The target was a ribbon-helix-helix protein CopG domain-containing protein from Alphaproteobacteria.

Target sequence: MSKAADPAEKNRLYRARLRAKGGEEVLFQLPRETVELIDELKQRHGLRSRSQALLQLIEHGRATAQQMT

Starting minibinder: SNPLSPAAYEAEASRIVAHILVQAVLEGNDEIFRIFFQAFSQNIRVLELLIAGLEERLKTADGEKAKRIRKYIRLVRESLREVRRRLQ

Folding the sequences together gives this model.
Amino acid sequence: MSKAADPAEKNRLYRARLRAKGGEEVLFQLPRETVELIDELKQRHGLRSRSQALLQLIEHGRATAQQMT
Amino acid sequence: SNPLSPAAYEAEASRIVAHILVQAVLEGNDEIFRIFFQAFSQNIRVLELLIAGLEERLKTADGEKAKRIRKYIRLVRESLREVRRRLQ
Repeated sequence: MSKAADPAEKNRLYRARLRAKGGEEVLFQLPRETVELIDELKQRHGLRSRSQALLQLIEHGRATAQQMT
Repeated sequence: SNPLSPAAYEAEASRIVAHILVQAVLEGNDEIFRIFFQAFSQNIRVLELLIAGLEERLKTADGEKAKRIRKYIRLVRESLREVRRRLQ
């Protein structure tokens, strides 16, 4: 146990760390088949989470858009 | 495990992003649509897949959902036309 840690405080620390990295939590629903594709991409690239896979997709789009000007 | 080749990654990414964009239109999530569309608005394959996905969903939509889907199809078609023009 870390024990004694208050779950609400743990969530506050997580969000503070996320904001310090310039991130924000975003919530939306995806169809199951889309989630399966994201999980496959995550697995093939050794990513830790669906969020990391989605972030990689966004960065990929931004990088390739810069090259198309 | 094997990372996808660049071409395979691009195909997979395009499909996933198009699905995300279609869902954002259906849910009225303009913030998510904007984030992904800004990143992929010059990607012809994503735009083509997005239009196809929206047209498929239009077949079973009615009322306000159908109006929203038609609005986004127009927007995306205009973007696709502009991107194609720049690449000629």

All structures and all effects on binding were predicted by computation, and none was measured.

Step 1 made the mutation A13L in helix 1 of the starting binder, where alanine only grazed target L57. For binding to the target, A13L was predicted to be harmful, and the starting design remained the current lead. The variant could not be placed reliably on the target, so the cause was uncertain, though leucine may have been too large for the space.

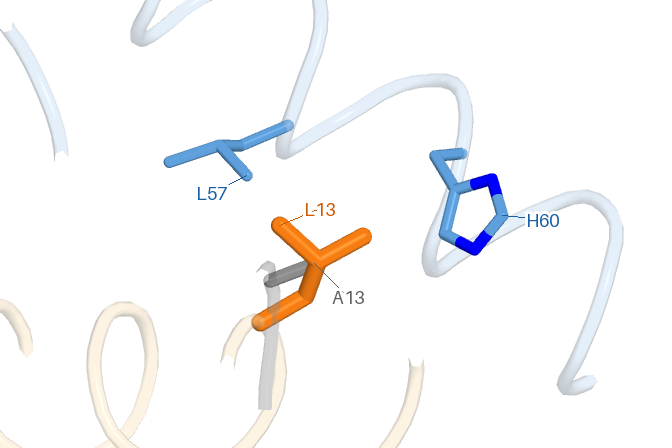
A13L near target L57 and H60, with the old side chain in gray, the new one in orange and target residues in blue. Throughout, dashed lines are the polar contacts of just the one model drawn; the text follows the consensus of the predictions, so the two can differ.

Step 2 tried I32L in helix 2, where isoleucine rested on the target's strand residues V26 and F28. With this mutation, affinity was expected to increase, and the variant became the current lead. L32 kept only the contact with F28, while binder F40 gained one with target H60. The two side chains are equal in size, so leucine's different branching may have let the helix settle better.

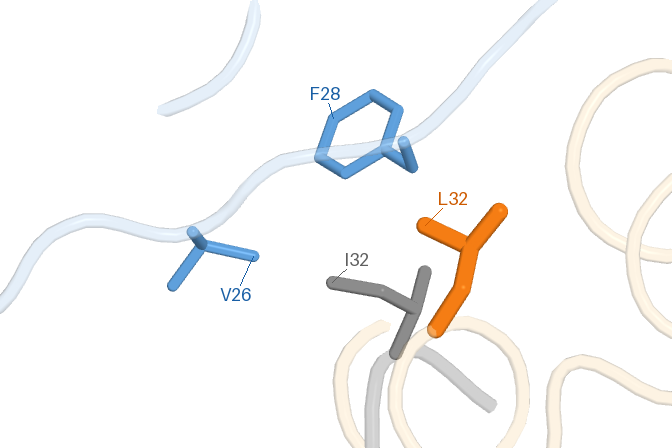
I32L beside target V26 and F28.

Step 3 introduced Y9S in helix 1. The tyrosine lay against target L41, H45, Q56 and H60 and hydrogen-bonded to Q56. Grafting Y9S onto the current lead greatly loosened its predicted grip, and the mutation was dropped. No dependable binding arrangement emerged, but serine was presumably far too short to replace a ring that bridged two target helices.

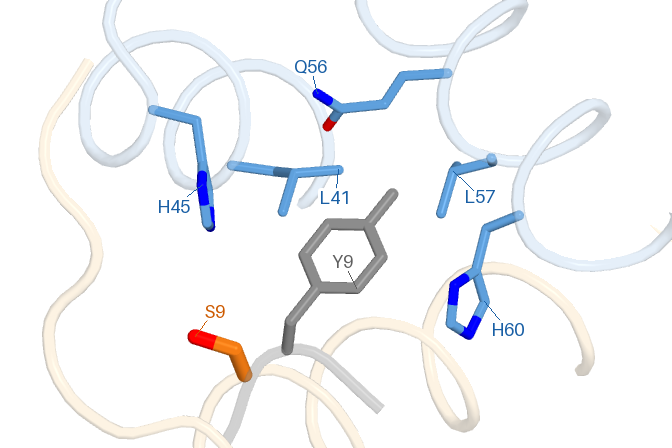
Y9S laid onto the earlier design's pose, among target L41, H45, Q56, L57 and H60.

Step 4 tested V17Y in helix 1, at a valine that touched target L57. In the predictions, V17Y severely impaired binding, and it was not kept. The complex could not be modelled with confidence. A plausible explanation was that the large aromatic ring did not fit where the compact valine had been.

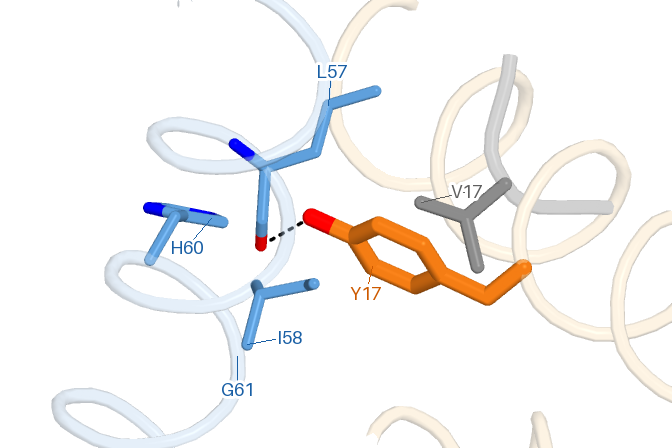
V17Y near target L57, I58, H60 and G61.

Step 5 made F40Y in helix 2, where phenylalanine sat against target L57, H60 and G61. The mutation was beneficial for computed binding and joined I32L in the current lead. Y40 retained all three contacts and added hydrogen bonds to the backbone of L57 and G61. The added hydroxyl probably anchored a ring that already fitted, helped by the access to the main chain that glycine allows.

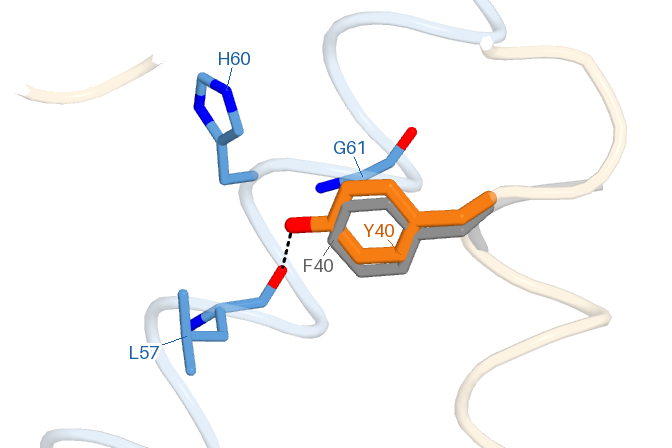
F40Y beside target L57, H60 and G61.

Step 6 tried I35T in helix 2, at an isoleucine in contact with target F28 and I58. Affinity was expected to stay about the same, so I35 was retained. T35 touched only I58. Elsewhere, binder I16 gained contact with target L57, and binder R57 lost its salt bridge to target E33. Threonine's branched shape may have preserved enough of the packing.

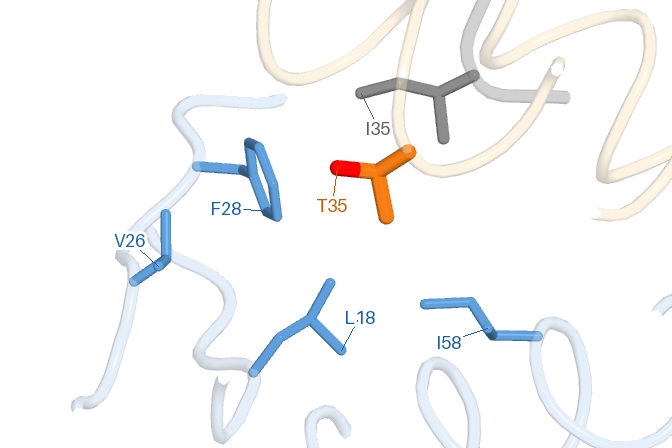
I35T among target L18, V26, F28 and I58.

Step 7 introduced Y40Q, replacing the helix 2 tyrosine that covered target L57, H60 and G61 and bonded to the backbone there. This sharply loosened the modelled grip, and Y40 stayed. Q40 kept a hydrogen bond to the G61 backbone but none of the ring's packing. Binder Y9 and A39 also lost contacts, although E12, A13 and S14 gained some. Hydrogen bonding without the aromatic surface was apparently not enough.

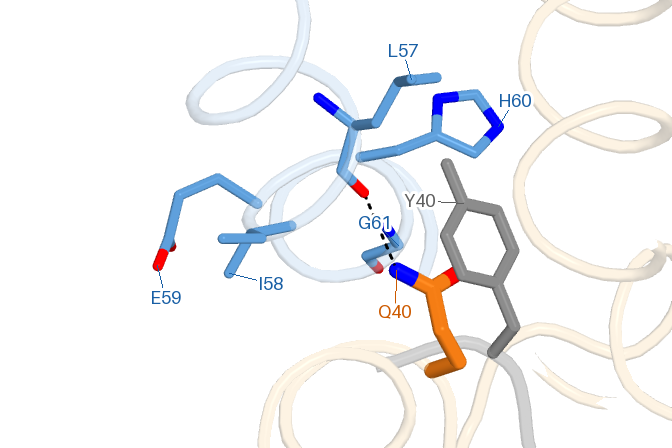
Y40Q beside target L57, I58, E59, H60 and G61.

Step 8 tested N29Q in the loop between helices 1 and 2, where asparagine had no lasting contact with the target. N29Q made little difference to predicted binding and was not carried forward. The longer side chain reached target Q29 and hydrogen-bonded to its backbone. Such a bond may have done little more than replace one with water.

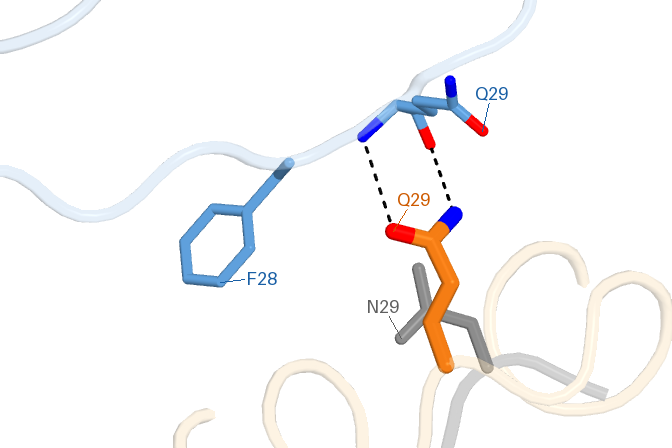
Binder N29Q near target F28 and Q29.

Step 9 applied Y9S to the current lead, which now carried Y40. Binder Y9 still touched target L41, H45, Q56 and H60, with a hydrogen bond to Q56. The mutation was very harmful to computed binding and was discarded. S9 merely brushed H45. Binder L4, I16 and R57 lost contacts too, and new ones from E12 and F36 evidently did not make up for the missing ring.

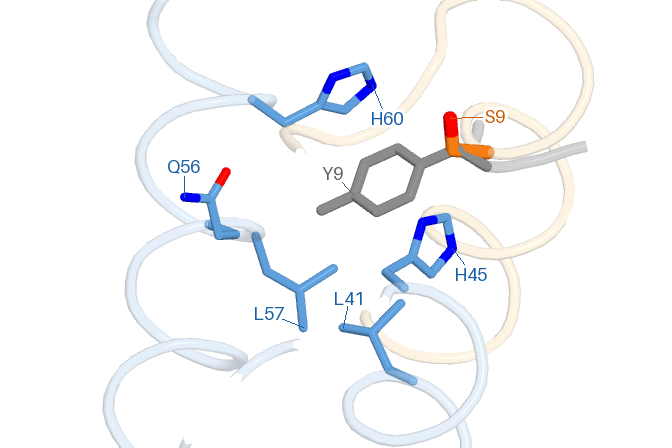
Y9S among target L41, H45, Q56, L57 and H60.

Step 10 made H19Q in helix 1. The histidine lay along target E33, T34 and L37 and hydrogen-bonded to T34. With glutamine there, affinity was expected to decrease, so H19 was kept. Q19 only skimmed E33 and L37 and no longer engaged T34. The rigid ring probably combined packing and hydrogen bonding in a way the flexible amide could not.

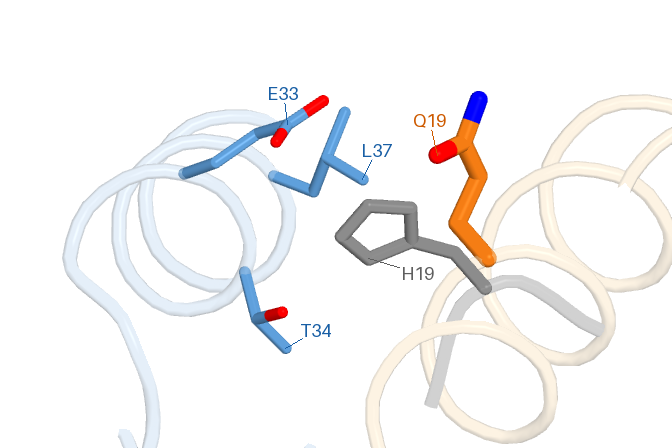
H19Q beside target E33, T34 and L37.

Step 11 tried Y9N at the helix 1 tyrosine that spanned target L41, H45, Q56 and H60. Placing it on the current lead greatly weakened the predicted hold, and the lead was unchanged. N9 scarcely reached H45. Binder L4 lost target R44, while binder E12 and F36 gained contacts. Asparagine and serine fared alike, suggesting that a small polar group could not stand in for tyrosine's bulk and reach.

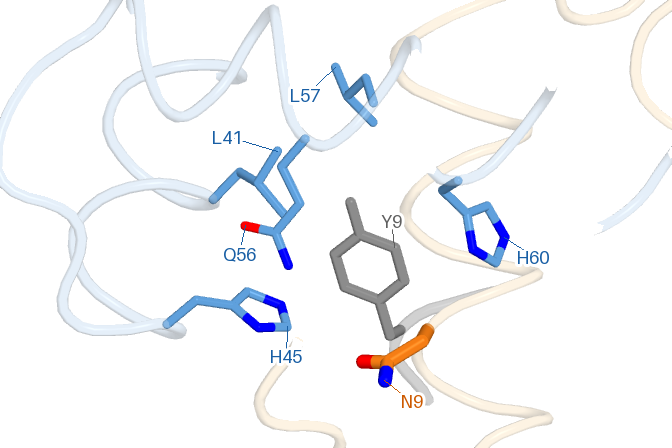
Y9N among target L41, H45, Q56, L57 and H60.

Step 12 introduced L4D in the N-terminal loop, where leucine leaned on target R44 and H45. L4D impaired modelled binding and was set aside. D4 made no persistent contact, despite the positive charge of R44, although binder Q42 picked up target M68. The position seemed to rely on nonpolar packing against the arginine's long chain and the histidine ring.

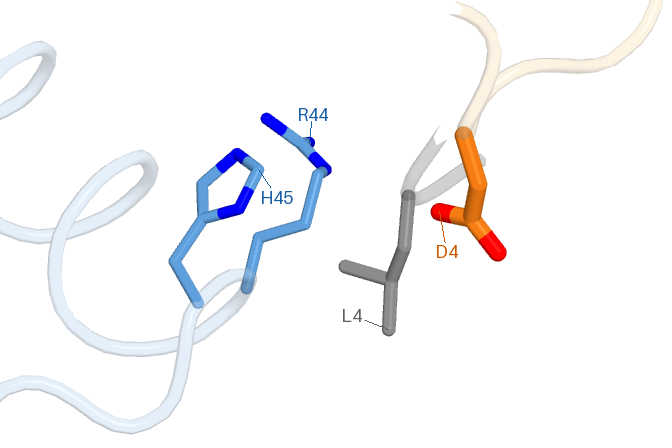
L4D near target R44 and H45.

Step 13 tested N29E at the binder's loop asparagine, which had no stable partner on the target. Predicted affinity stayed roughly put, and N29 remained. The glutamate touched target F28 and Q29 and hydrogen-bonded to the Q29 backbone, while binder F36 gained target L57. As with glutamine, the cost of ordering a long polar side chain and removing its water may have cancelled the benefit.

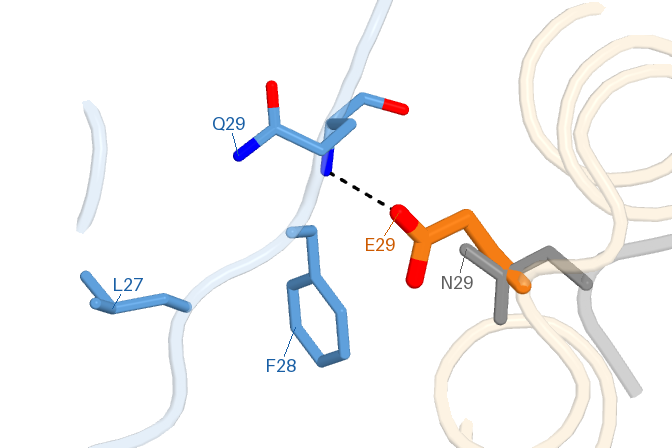
Binder N29E near target L27, F28 and Q29.

Step 14 made Q23F in helix 1, where glutamine touched target P31 and hydrogen-bonded to E33. Grafting it onto the current lead left the computed grip essentially unchanged, and it was not adopted. F23 spread across target Q29, L30 and P31, and binder I16 gained target L57. However, binder H19 lost its contacts with target E33 and T34, so gains and losses probably balanced.

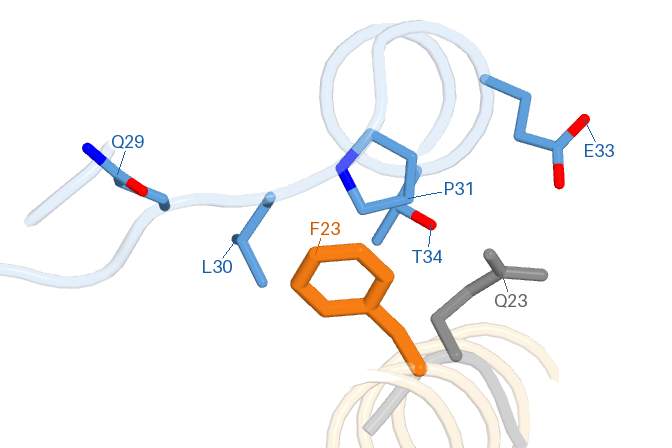
Q23F among target Q29, L30, P31, E33 and T34.

Step 15 tried R57Y in helix 3, at a binder arginine that formed a salt bridge with target E33. R57Y made no appreciable difference to predicted binding, and R57 stayed. The tyrosine found no consistent partner, while binder Q42 met target A65. The salt bridge appeared to contribute little, as is common for charge pairs exposed to water.

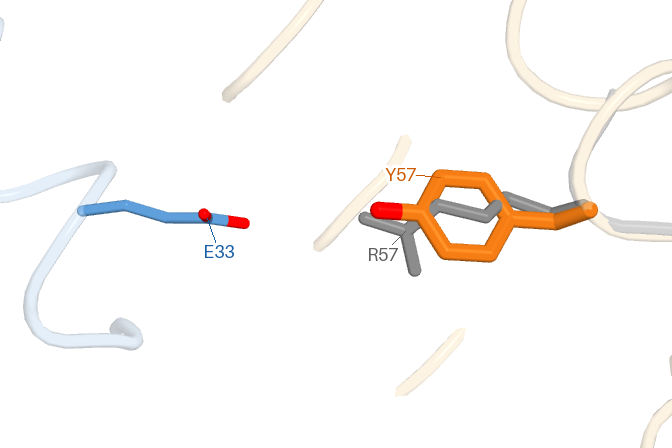
Binder R57Y near target E33, with the old binder laid onto the new pose.

Step 16 introduced F36A in helix 2, where phenylalanine pressed against target I58. For binding, F36A was predicted to be highly detrimental, and it was rejected. A36 made only glancing contact with I58. Removing the ring probably left a hydrophobic cavity and may also have unsettled the binder's own packing, since that contact alone hardly explained so large an effect.

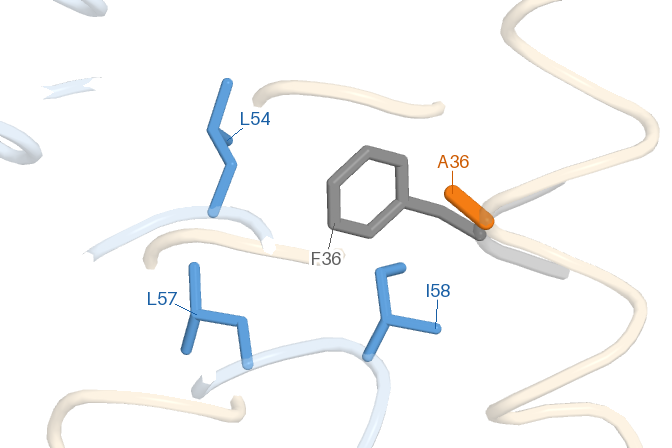
F36A beside target L54, L57 and I58.

Step 17 tested E10P in helix 1, at a glutamate that hydrogen-bonded to target H60. Affinity was expected to fall steeply, so E10 was retained. P10 hardly reached H60, binder Y9 lost its packing and hydrogen bond with target Q56, and binder L4 lost target R44. Proline restricts the backbone and lacks an amide hydrogen, so it may have distorted the helix as well as removing the bond to H60.

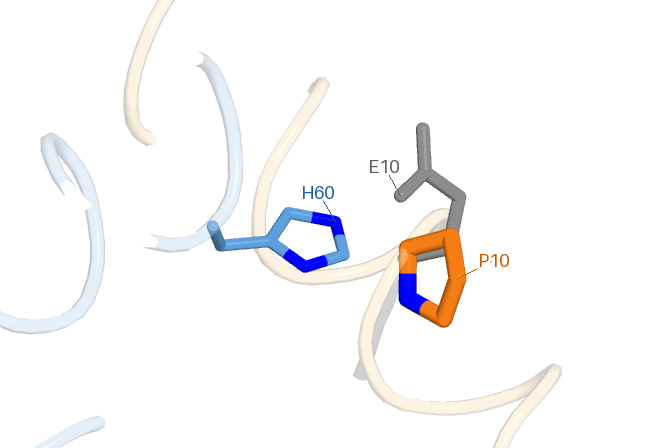
E10P near target H60.

Step 18 made E12L in helix 1, where glutamate touched target L41 and formed a salt bridge with R44. Adding E12L improved the predicted grip, and the variant became the current lead. L12 nestled against target L37, E40 and L41. Binder N2 and L4 gained backbone hydrogen bonds to target R44 and H45, respectively, and binder R15 reached L37, while binder V17, H19 and R57 lost contacts. Leucine probably suited the nonpolar patch better and removed a negative charge near E40, outweighing the lost pairing with R44.

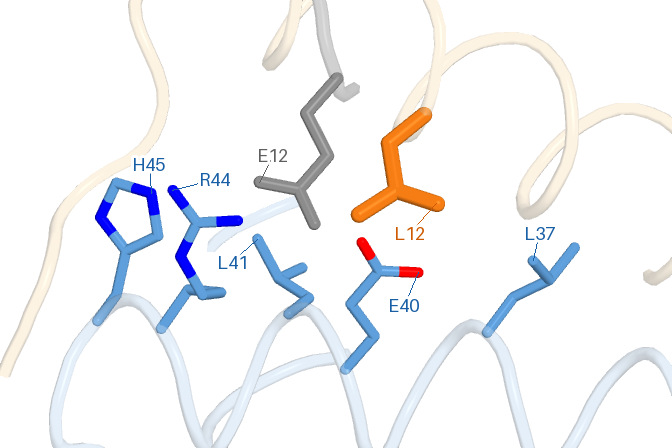
E12L among target L37, E40, L41, R44 and H45.

The best design overall carried E12L, I32L and F40Y. It ranked far above the starting binder in predicted binding, and its interface was modelled with confidence.

Final sequence: SNPLSPAAYEALASRIVAHILVQAVLEGNDELFRIFFQAYSQNIRVLELLIAGLEERLKTADGEKAKRIRKYIRLVRESLREVRRRLQ

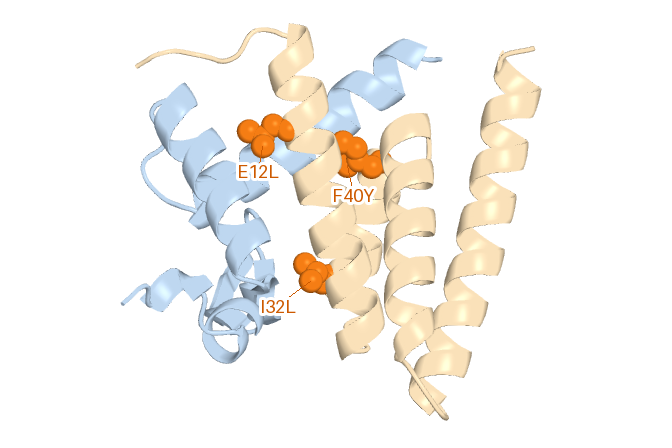
The whole final complex, with the target in pale blue, the binder in pale orange and the side chains that differ from the start as orange spheres.

The predictions favored a binder that covered the target's helices with aromatic and aliphatic side chains. Three binder rings stood out: Y9 between target L41, H45, Q56 and H60, F36 against target L54 and I58, and Y40, which both packed against target L57 and G61 and hydrogen-bonded to their backbone. Leucine was preferred at binder position 12, alongside I16 on target L37 and L41, and at position 32, on target F28. Binder L4 supplied nonpolar support, while E10 and H19 provided hydrogen bonds to target H60 and T34.

The predictions disfavored replacing those rings with smaller side chains, adding bulk at binder positions 13 and 17, and placing aspartate at 4, proline at 10 or glutamine at 19. The mutations tried at binder positions 23, 29, 35 and 57 were tolerated without benefit, even when they added contacts. What the models rewarded was well-fitted hydrophobic packing, reinforced by hydrogen bonds from side chains that also packed against the target.